The binder covers a largely helical surface of a transglycosylase SLT domain-containing protein from Acinetobacter baumannii, where small and hydrophobic side chains lie among a few charged ones. It is a 92-residue minibinder that presents a helix and several strands to this surface.

Target sequence: GIAKANNFAQIESLYGLPAGTLAALILQESGADAGARSPTGAIGLFQTTSVFRKQYGLNAKSSTEEIATAAAKDLSKHLADFGAMDKALMAYNAGAGGLRTYLKGGLSDSKRK

Starting binder: MDLSSFFISFVLKGGGFFLFIPLSNKYFLIVTFSLVSDDKVEIVVRLYELDEDGDPILKKERTVFVEKTDDVDEDIEEIERVAKEEIEEILR

Computed backbone of the complex, before any changes:
Amino acid sequence: GIAKANNFAQIESLYGLPAGTLAALILQESGADAGARSPTGAIGLFQTTSVFRKQYGLNAKSSTEEIATAAAKDLSKHLADFGAMDKALMAYNAGAGGLRTYLKGGLSDSKRK
Amino acid sequence: MDLSSFFISFVLKGGGFFLFIPLSNKYFLIVTFSLVSDDKVEIVVRLYELDEDGDPILKKERTVFVEKTDDVDEDIEEIERVAKEEIEEILR
Repeated sequence: GIAKANNFAQIESLYGLPAGTLAALILQESGADAGARSPTGAIGLFQTTSVFRKQYGLNAKSSTEEIATAAAKDLSKHLADFGAMDKALMAYNAGAGGLRTYLKGGLSDSKRK
Repeated sequence: MDLSSFFISFVLKGGGFFLFIPLSNKYFLIVTFSLVSDDKVEIVVRLYELDEDGDPILKKERTVFVEKTDDVDEDIEEIERVAKEEIEEILR
């Protein structure tokens, strides 16, 4: 399936992520639906935005494996920054700035999601 | 696994989040939290097995609801307690 065809296990090992991280991410982000689109313009299995795609050099011709690699690299960076996988996954979804705001405020309603 | 009160408080404001809990090279949990009505939080614990190709196979699922009250601190504690209980139950 998707994981084998796109080398998820090898990518996870390369970036020091637990087995199943990329599978869990696509389940949560898109329900493993390559055609998924969010109201805010995130697309595909990994729900990448245009800003994310520019940051990682992705375009319309990028393979699923290339996109998975970018997602793993981004998660690894957030894991280093925040020290916990749950925070890293939230930072992937909301952006690092959004996560830092939530962590400072706790029950703050200063932002909508 | 340490459930952060921040993430639970985020859910109480209408946000959603999930936990990814790796158990081994073959098994992981996904725990989702969502406010599904004005005063009800849904907690779903799913146990996944990675097959030989690394694709996730859903093995077990437990769903529970927790009533939201006017006391946020009590709600956070109850949601955390219930989530931990359900995680323990799905693992036997």

All structures and outcomes here are predictions, with no affinity measurement behind them. Mutations are always in the binder, and target residues are marked as such. Each mutant is made from the running best and compared with it, and its mutations are carried forward only where stated.

## Mutant 1

Phe6Ile replaces a ring lying against target Met90, Tyr102 and Gly106, while Lys13Trp, Glu42Asn and Val72Glu alter residues with little or no contact. The mutant underperforms in silico. Ile6 only grazes target Tyr102 and Leu103, so lost aromatic packing may contribute.

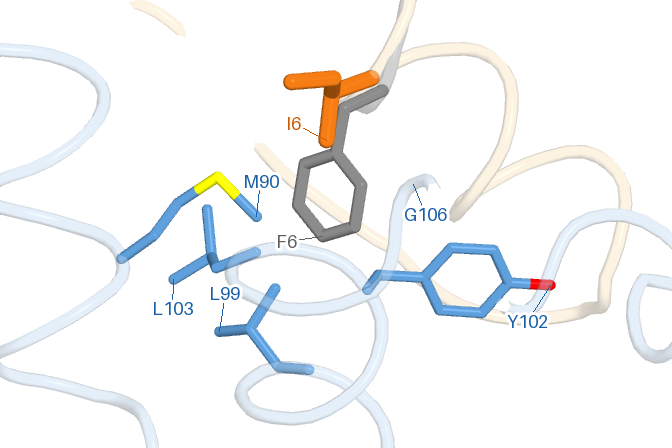
Phe6Ile near target Met90, Tyr102 and Leu103, with the old side chain gray, the new one orange and target residues blue. Only one of the repeated predictions is pictured each time, with dashes for its possible hydrogen bonds; the text goes by what most predictions agree on, which may be fewer bonds.

## Mutant 2

Phe7Ser removes a ring resting on target Asp86 and Met90, and Leu19Gly a side chain that brushes that aspartate. In silico, the pair underperforms. The binder sits differently, with Ser7 just reaching target Pro18 and Ala91. Lost packing or a strand loosened by glycine could be responsible.

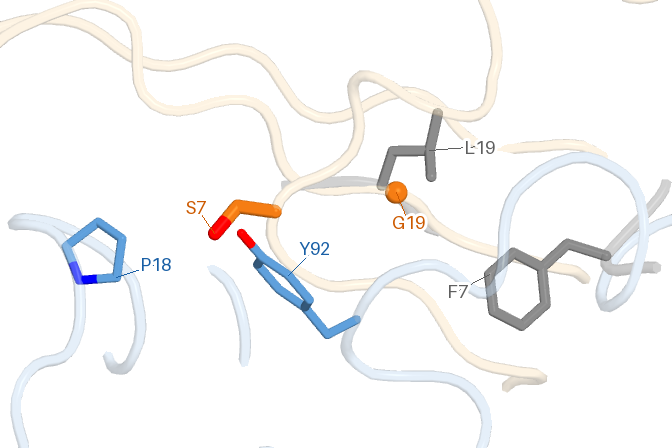
Phe7Ser and Leu19Gly near target Pro18 and Tyr92, with the old binder superposed on the new pose.

## Mutant 3

Phe7Gly removes the same ring, and Pro22Asn changes a neighbor of target Pro18. This design underperforms in silico. It adopts another pose, where Asn22 keeps that contact and hydrogen-bonds to the backbone of target Ala19, apparently too little to offset the rearrangement.

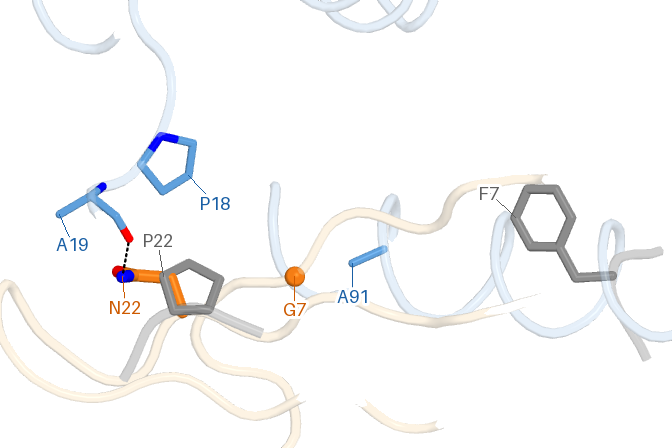
Phe7Gly and Pro22Asn near target Pro18, Ala19 and Ala91, with the old binder superposed on the new pose.

## Mutant 4

Ser9Tyr enlarges a residue with no lasting contact, and Asp55Phe replaces a carboxylate hydrogen-bonded to the backbone of target Gly1, Ile2 and Ala3. The mutant far outperforms the start in silico and becomes the running best.

In a shifted pose, Tyr9 meets target Ser110, and Phe55 nestles against target Phe8, Ile26 and Leu45. Covering this hydrophobic cluster is plausibly worth more than hydrogen bonds to a chain end, where water competes, though neither mutation is tested alone.

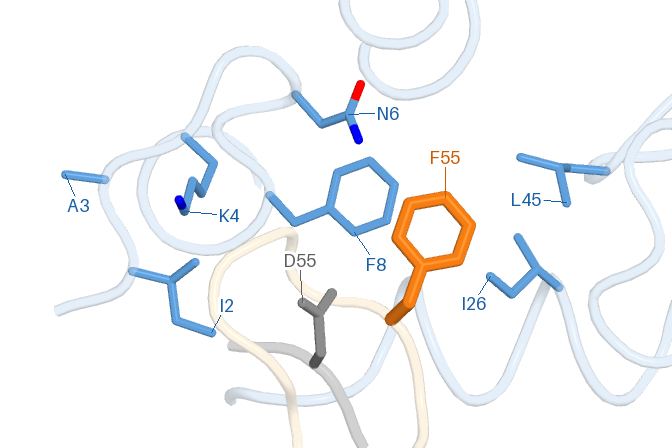
Asp55Phe with target Ile2, Ala3, Phe8, Ile26 and Leu45.

## Mutant 5

Phe55Leu alters that cluster's partner, and Pro56Asn a residue against target Ala23, Ile26 and Leu27. Ile30Trp, on target Ala24, and Asn25Ile, near target Ala19, accompany them. The combination underperforms badly in silico, and no reliable pose emerges. Reduced hydrophobic cover and crowding by tryptophan are both possible causes.

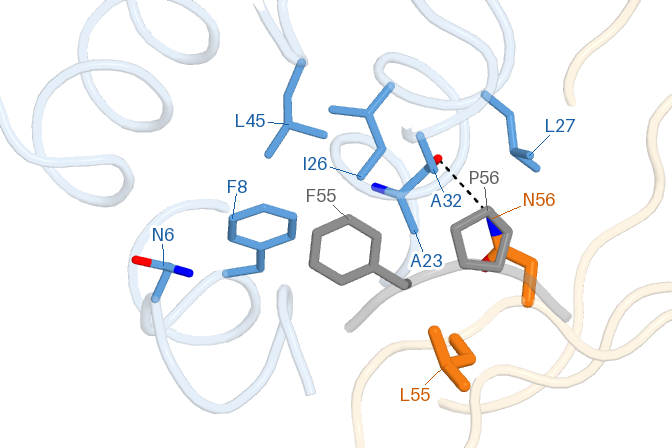
Pro56Asn and Phe55Leu with target Phe8, Ile26, Leu27 and Leu45.

## Mutant 6

Phe17Met replaces a ring against target Asp86, while Glu52Ser changes a loop residue without a regular partner. In silico, the mutant underperforms by a wide margin. The binder shifts, and Met17 lies on target Gly98 and Leu99. A flexible chain may locate this strand less well than a ring.

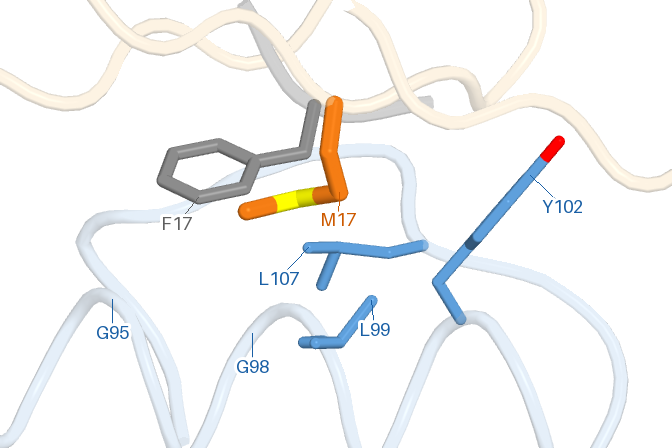
Phe17Met near target Gly98 and Leu99, with the old binder superposed on the new pose.

## Mutant 7

Ser4Tyr enlarges a residue skimming target Asp86, and Phe20Leu removes a ring covering target Gly20, Thr21 and Ala24. The pair greatly underperforms in silico and cannot be placed with confidence. Such small target residues leave a shallow surface that may suit a flat ring better than branched leucine.

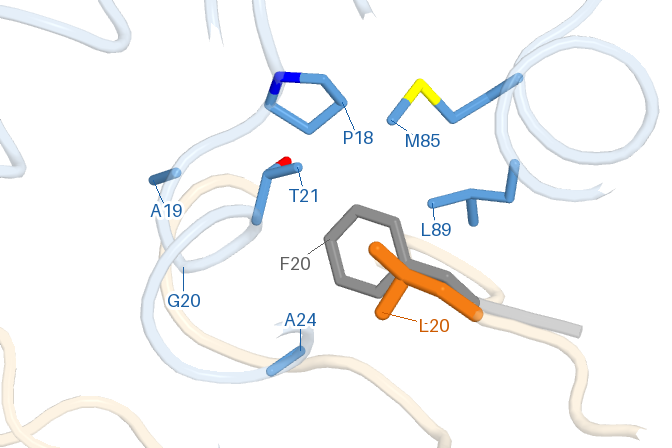
Phe20Leu with target Gly20, Thr21 and Ala24.

## Mutant 8

Phe10Leu, Phe20Asn, Tyr48His and Leu50Ile change residues that touch, respectively, target Tyr102, the shallow patch, target Leu27 and target Gly20. Together they underperform severely in silico, leaving the pose uncertain. Losing three large rings probably strips away nonpolar contact, but individual effects cannot be separated.

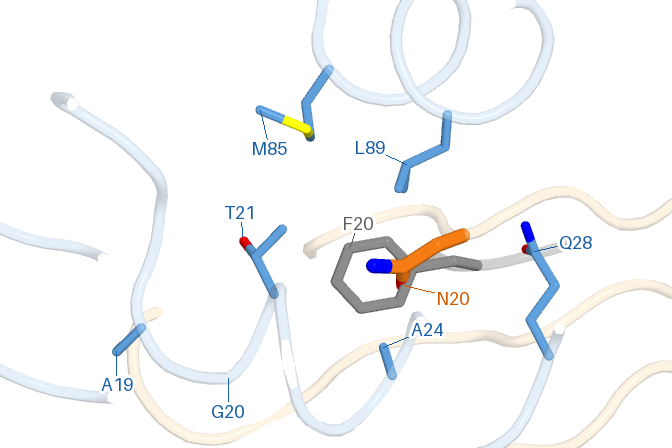
Phe20Asn with target Gly20, Thr21 and Ala24.

## Mutant 9

Ser5Ile alters a residue with no persistent contact, and Ser24Asp one that just reaches target Ala19. The mutant roughly matches the running best in silico. Contacts at both positions are unchanged, suggesting tolerant sites at the periphery.

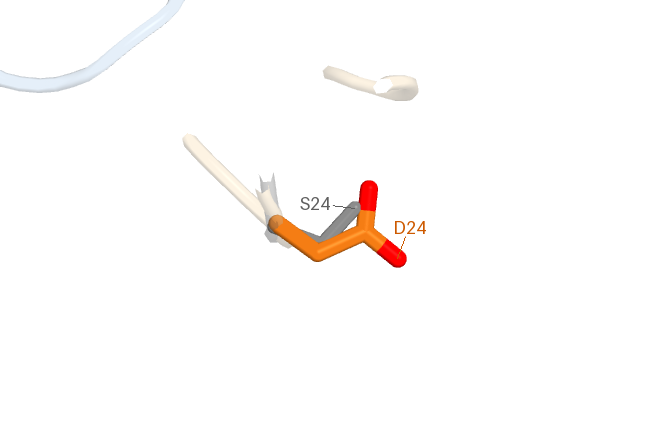
Ser24Asp, with no target residue close enough to draw.

## Mutant 10

Phe7Ala trims a ring now against target Asp86, Lys87, Met90 and Leu99. Phe10Arg and Phe17Tyr replace rings on target Tyr102 and Asp86, respectively, and Glu52Met changes an unengaged loop residue. This design outperforms the running best in silico, and all four mutations are carried forward.

Arg10 hydrogen-bonds to the backbone of target Tyr102 and lies along that residue and target Gly105. Tyr17 hydrogen-bonds to target Asp86 and rests on target Met90. Both add a polar bond while preserving packing, which may outweigh the meager contact of Ala7, although the credit cannot be divided.

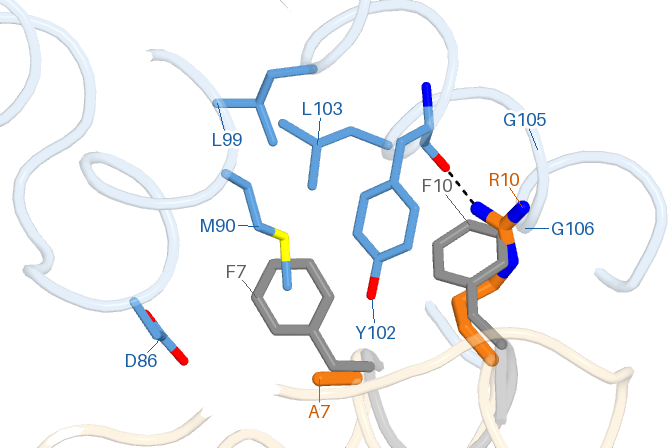
Phe7Ala and Phe10Arg with target Asp86, Met90, Tyr102 and Gly105.

## Mutant 11

Tyr9Asp and Tyr17His replace residues now hydrogen-bonded to target Asp109 and Asp86, respectively. Asn25Val, near target Ala19, and Tyr48Arg, on target Leu27, join them. The mutant underperforms heavily in silico. The pose shifts, His17 has no stable partner, and Asp9 and Arg48 make only glancing contacts. Histidine may be too short, and Asp9 may be repelled by target Asp109.

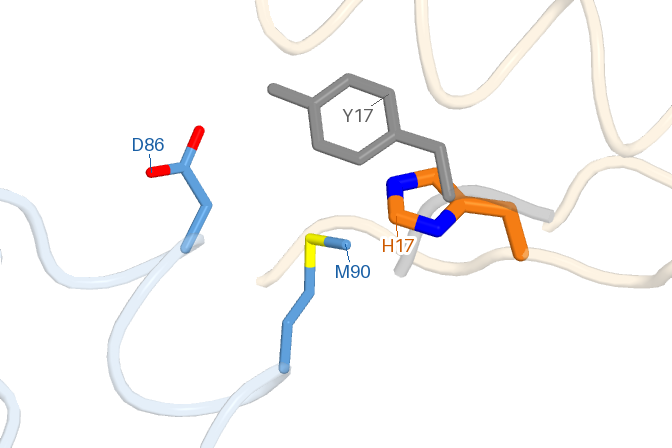
Tyr17His with target Asp86 and Met90.

## Mutant 12

Tyr17Phe deletes the hydroxyl beside target Asp86, and Pro56His replaces a residue against target Ala23, Ile26, Leu27 and Ala32. In silico, the pair greatly underperforms. Phe17 merely brushes target Met90, while His56 keeps most of proline's contacts but Phe55 loses target Ile26 and Leu45. Both the missing hydrogen bond and the disturbed neighbor probably matter.

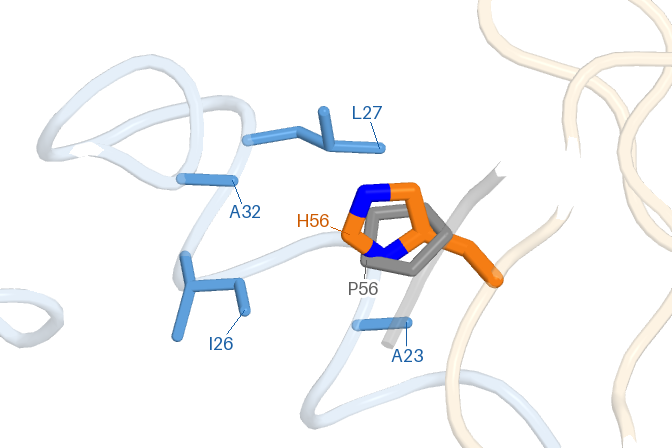
Pro56His with target Ala23, Ile26, Leu27 and Ala32.

## Mutant 13

Tyr17Arg and Pro56Lys put positive charges at the same sites, facing target Asp86 and the patch around target Ile26. The design underperforms sharply in silico and has no dependable pose. Arginine could in principle pair with aspartate, but burying lysine against nonpolar residues is likely to be costly.

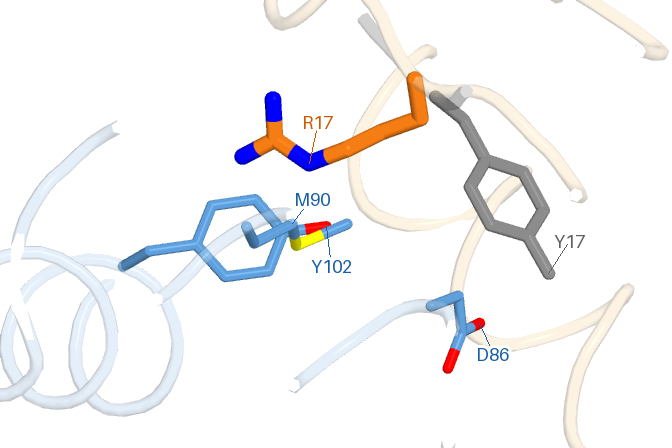
Tyr17Arg near target Asp86 and Met90, with the mutant superposed on the earlier pose.

## Mutant 14

Phe28Val and Pro56Phe change two residues resting on target Ala23 and Leu27. Asn25Asp and Asp53Leu alter loop residues, the first grazing target Ala19 and the second target Asn6 and Phe8. In silico, the mutant far underperforms the running best, and its placement is unresolved. Shrinking one side chain while enlarging another may spoil the fit around the target helix.

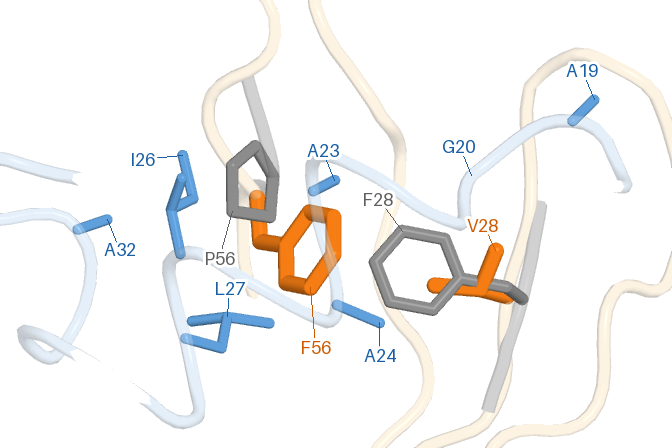
Pro56Phe and Phe28Val near target Ala23 and Leu27, with the mutant superposed on the earlier pose.

## Mutant 15

Phe6Ile removes a ring now on target Tyr102, Leu103 and Gly106, and Ile76Ser changes a residue skirting target Arg112. The pair underperforms in silico. Ile6 still packs and makes a backbone hydrogen bond to target Tyr102, but Arg10 loses its own bond there. The ring may help position the binder's first helix.

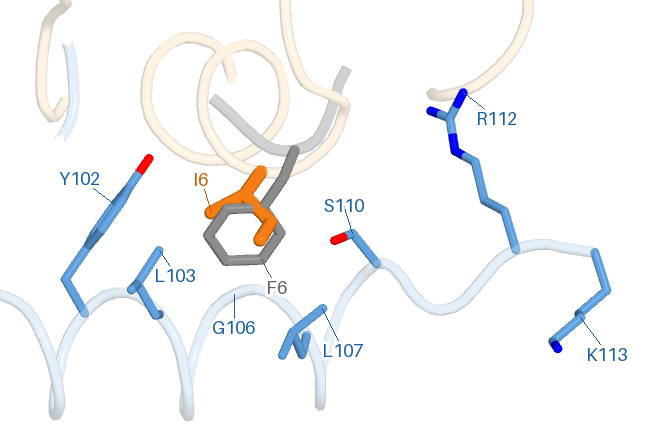
Phe6Ile with target Tyr102, Leu103, Gly106 and Leu107.

## Mutant 16

Pro22Asp changes the partner of target Pro18. Ala7Trp enlarges a residue lightly touching target Met90 and Tyr102, and Asp53Tyr and Gly54Met do likewise near target Phe8. This set underperforms badly in silico, with no trustworthy pose. Excess bulk or a charge beside the target's proline could explain it.

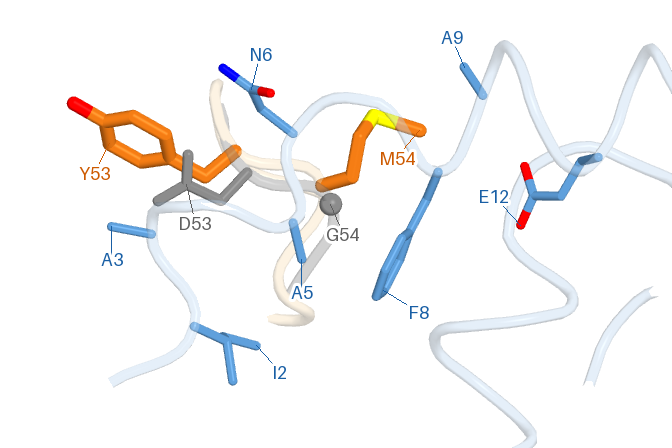
Gly54Met and Asp53Tyr with target Ala5, Asn6 and Phe8.

## Mutant 17

Tyr9Phe removes a hydroxyl from the partner of target Asp109 and Arg112, while Phe20Tyr adds one over target Gly20, Thr21 and Ala24. The exchange greatly underperforms in silico. In a shifted pose, Phe9 only grazes target Thr21, and Tyr20 hydrogen-bonds to the backbone of target Ala19. Relocating a donor may favor a poorer alignment.

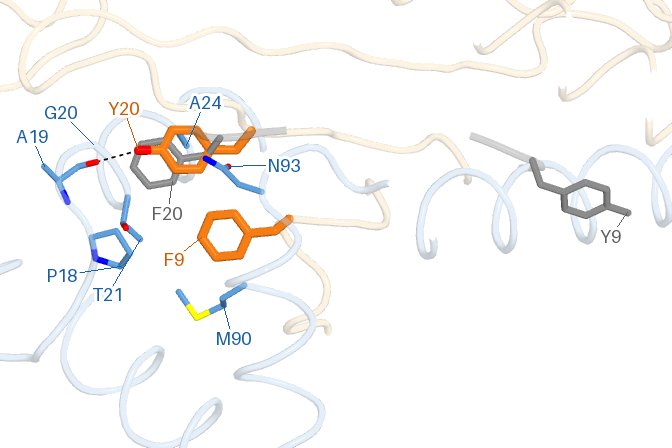
Phe20Tyr and Tyr9Phe with target Ala19, Gly20, Thr21 and Ala24.

## Mutant 18

Tyr48Phe alters a ring on target Leu27, and Asp53Glu lengthens a residue skimming target Asn6 and Phe8. In silico, the mutant is about level with the running best. Phe48 keeps its contact and Glu53 meets target Ala5, so the hydroxyl of Tyr48 appears dispensable.

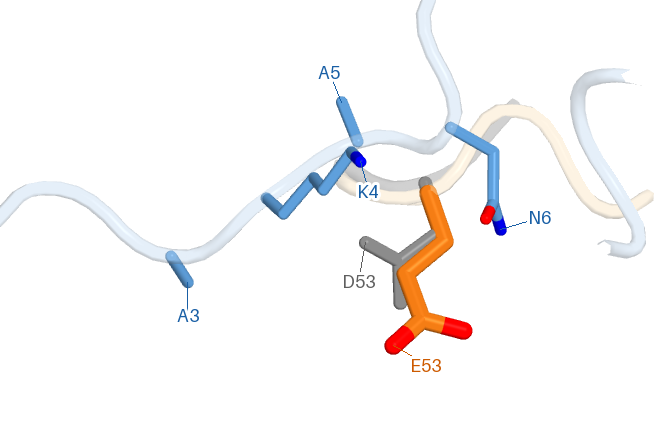
Asp53Glu with target Lys4, Ala5 and Asn6.

## Mutant 19

Phe6Met replaces the ring on target Tyr102, Leu103 and Gly106, and Phe55Val the ring on target Phe8, Ile26 and Leu45. The mutant underperforms by a large margin in silico. Met6 keeps the tyrosine and leucine contacts, whereas Val55 only brushes target Ile2. Valine is probably too short to reach the hydrophobic cluster.

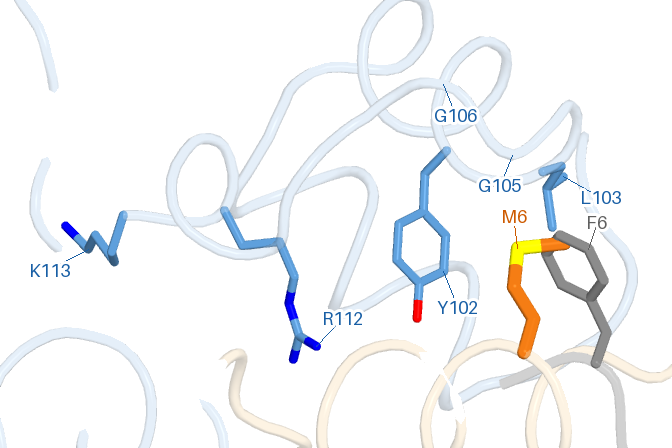
Phe6Met with target Tyr102, Leu103 and Gly106.

## What the target wants

The overall best is mutant 10, which far outperforms the start in silico and carries Phe7Ala, Ser9Tyr, Phe10Arg, Phe17Tyr, Glu52Met and Asp55Phe.

Final binder: MDLSSFAIYRVLKGGGYFLFIPLSNKYFLIVTFSLVSDDKVEIVVRLYELDMDGFPILKKERTVFVEKTDDVDEDIEEIERVAKEEIEEILR

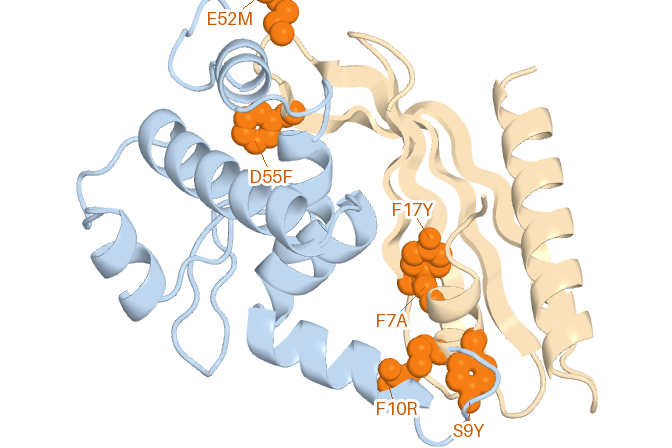
The final complex, with the target pale blue, the binder pale orange and side chains that differ from the start as orange spheres.

The predictions favor a hydrophobic center matched to the target's shape, although the role of each position is inferred from combined mutations. In the confidently modelled final interface, binder Phe18, Phe20 and Phe28 cover the target from Gly20 to Gln28, and either tyrosine or phenylalanine serves at binder position 48. Binder Phe55 reaches target Phe8, Ile26 and Leu45, with compact Pro56 beside it, while binder Phe6 lies on target Tyr102 and Leu103.

Around this center, the predictions favor side chains that both pack and hydrogen-bond: Tyr9 with target Asp109, Arg10 with the backbone of target Tyr102, and Tyr17 with target Asp86. Binder Asp73 adds a salt bridge to target Arg112. They disfavor designs that give up the rings at binder positions 6, 20, 28 or 55, make position 20 polar, put bulky or polar residues at 56, or remove the hydroxyls at 9 and 17.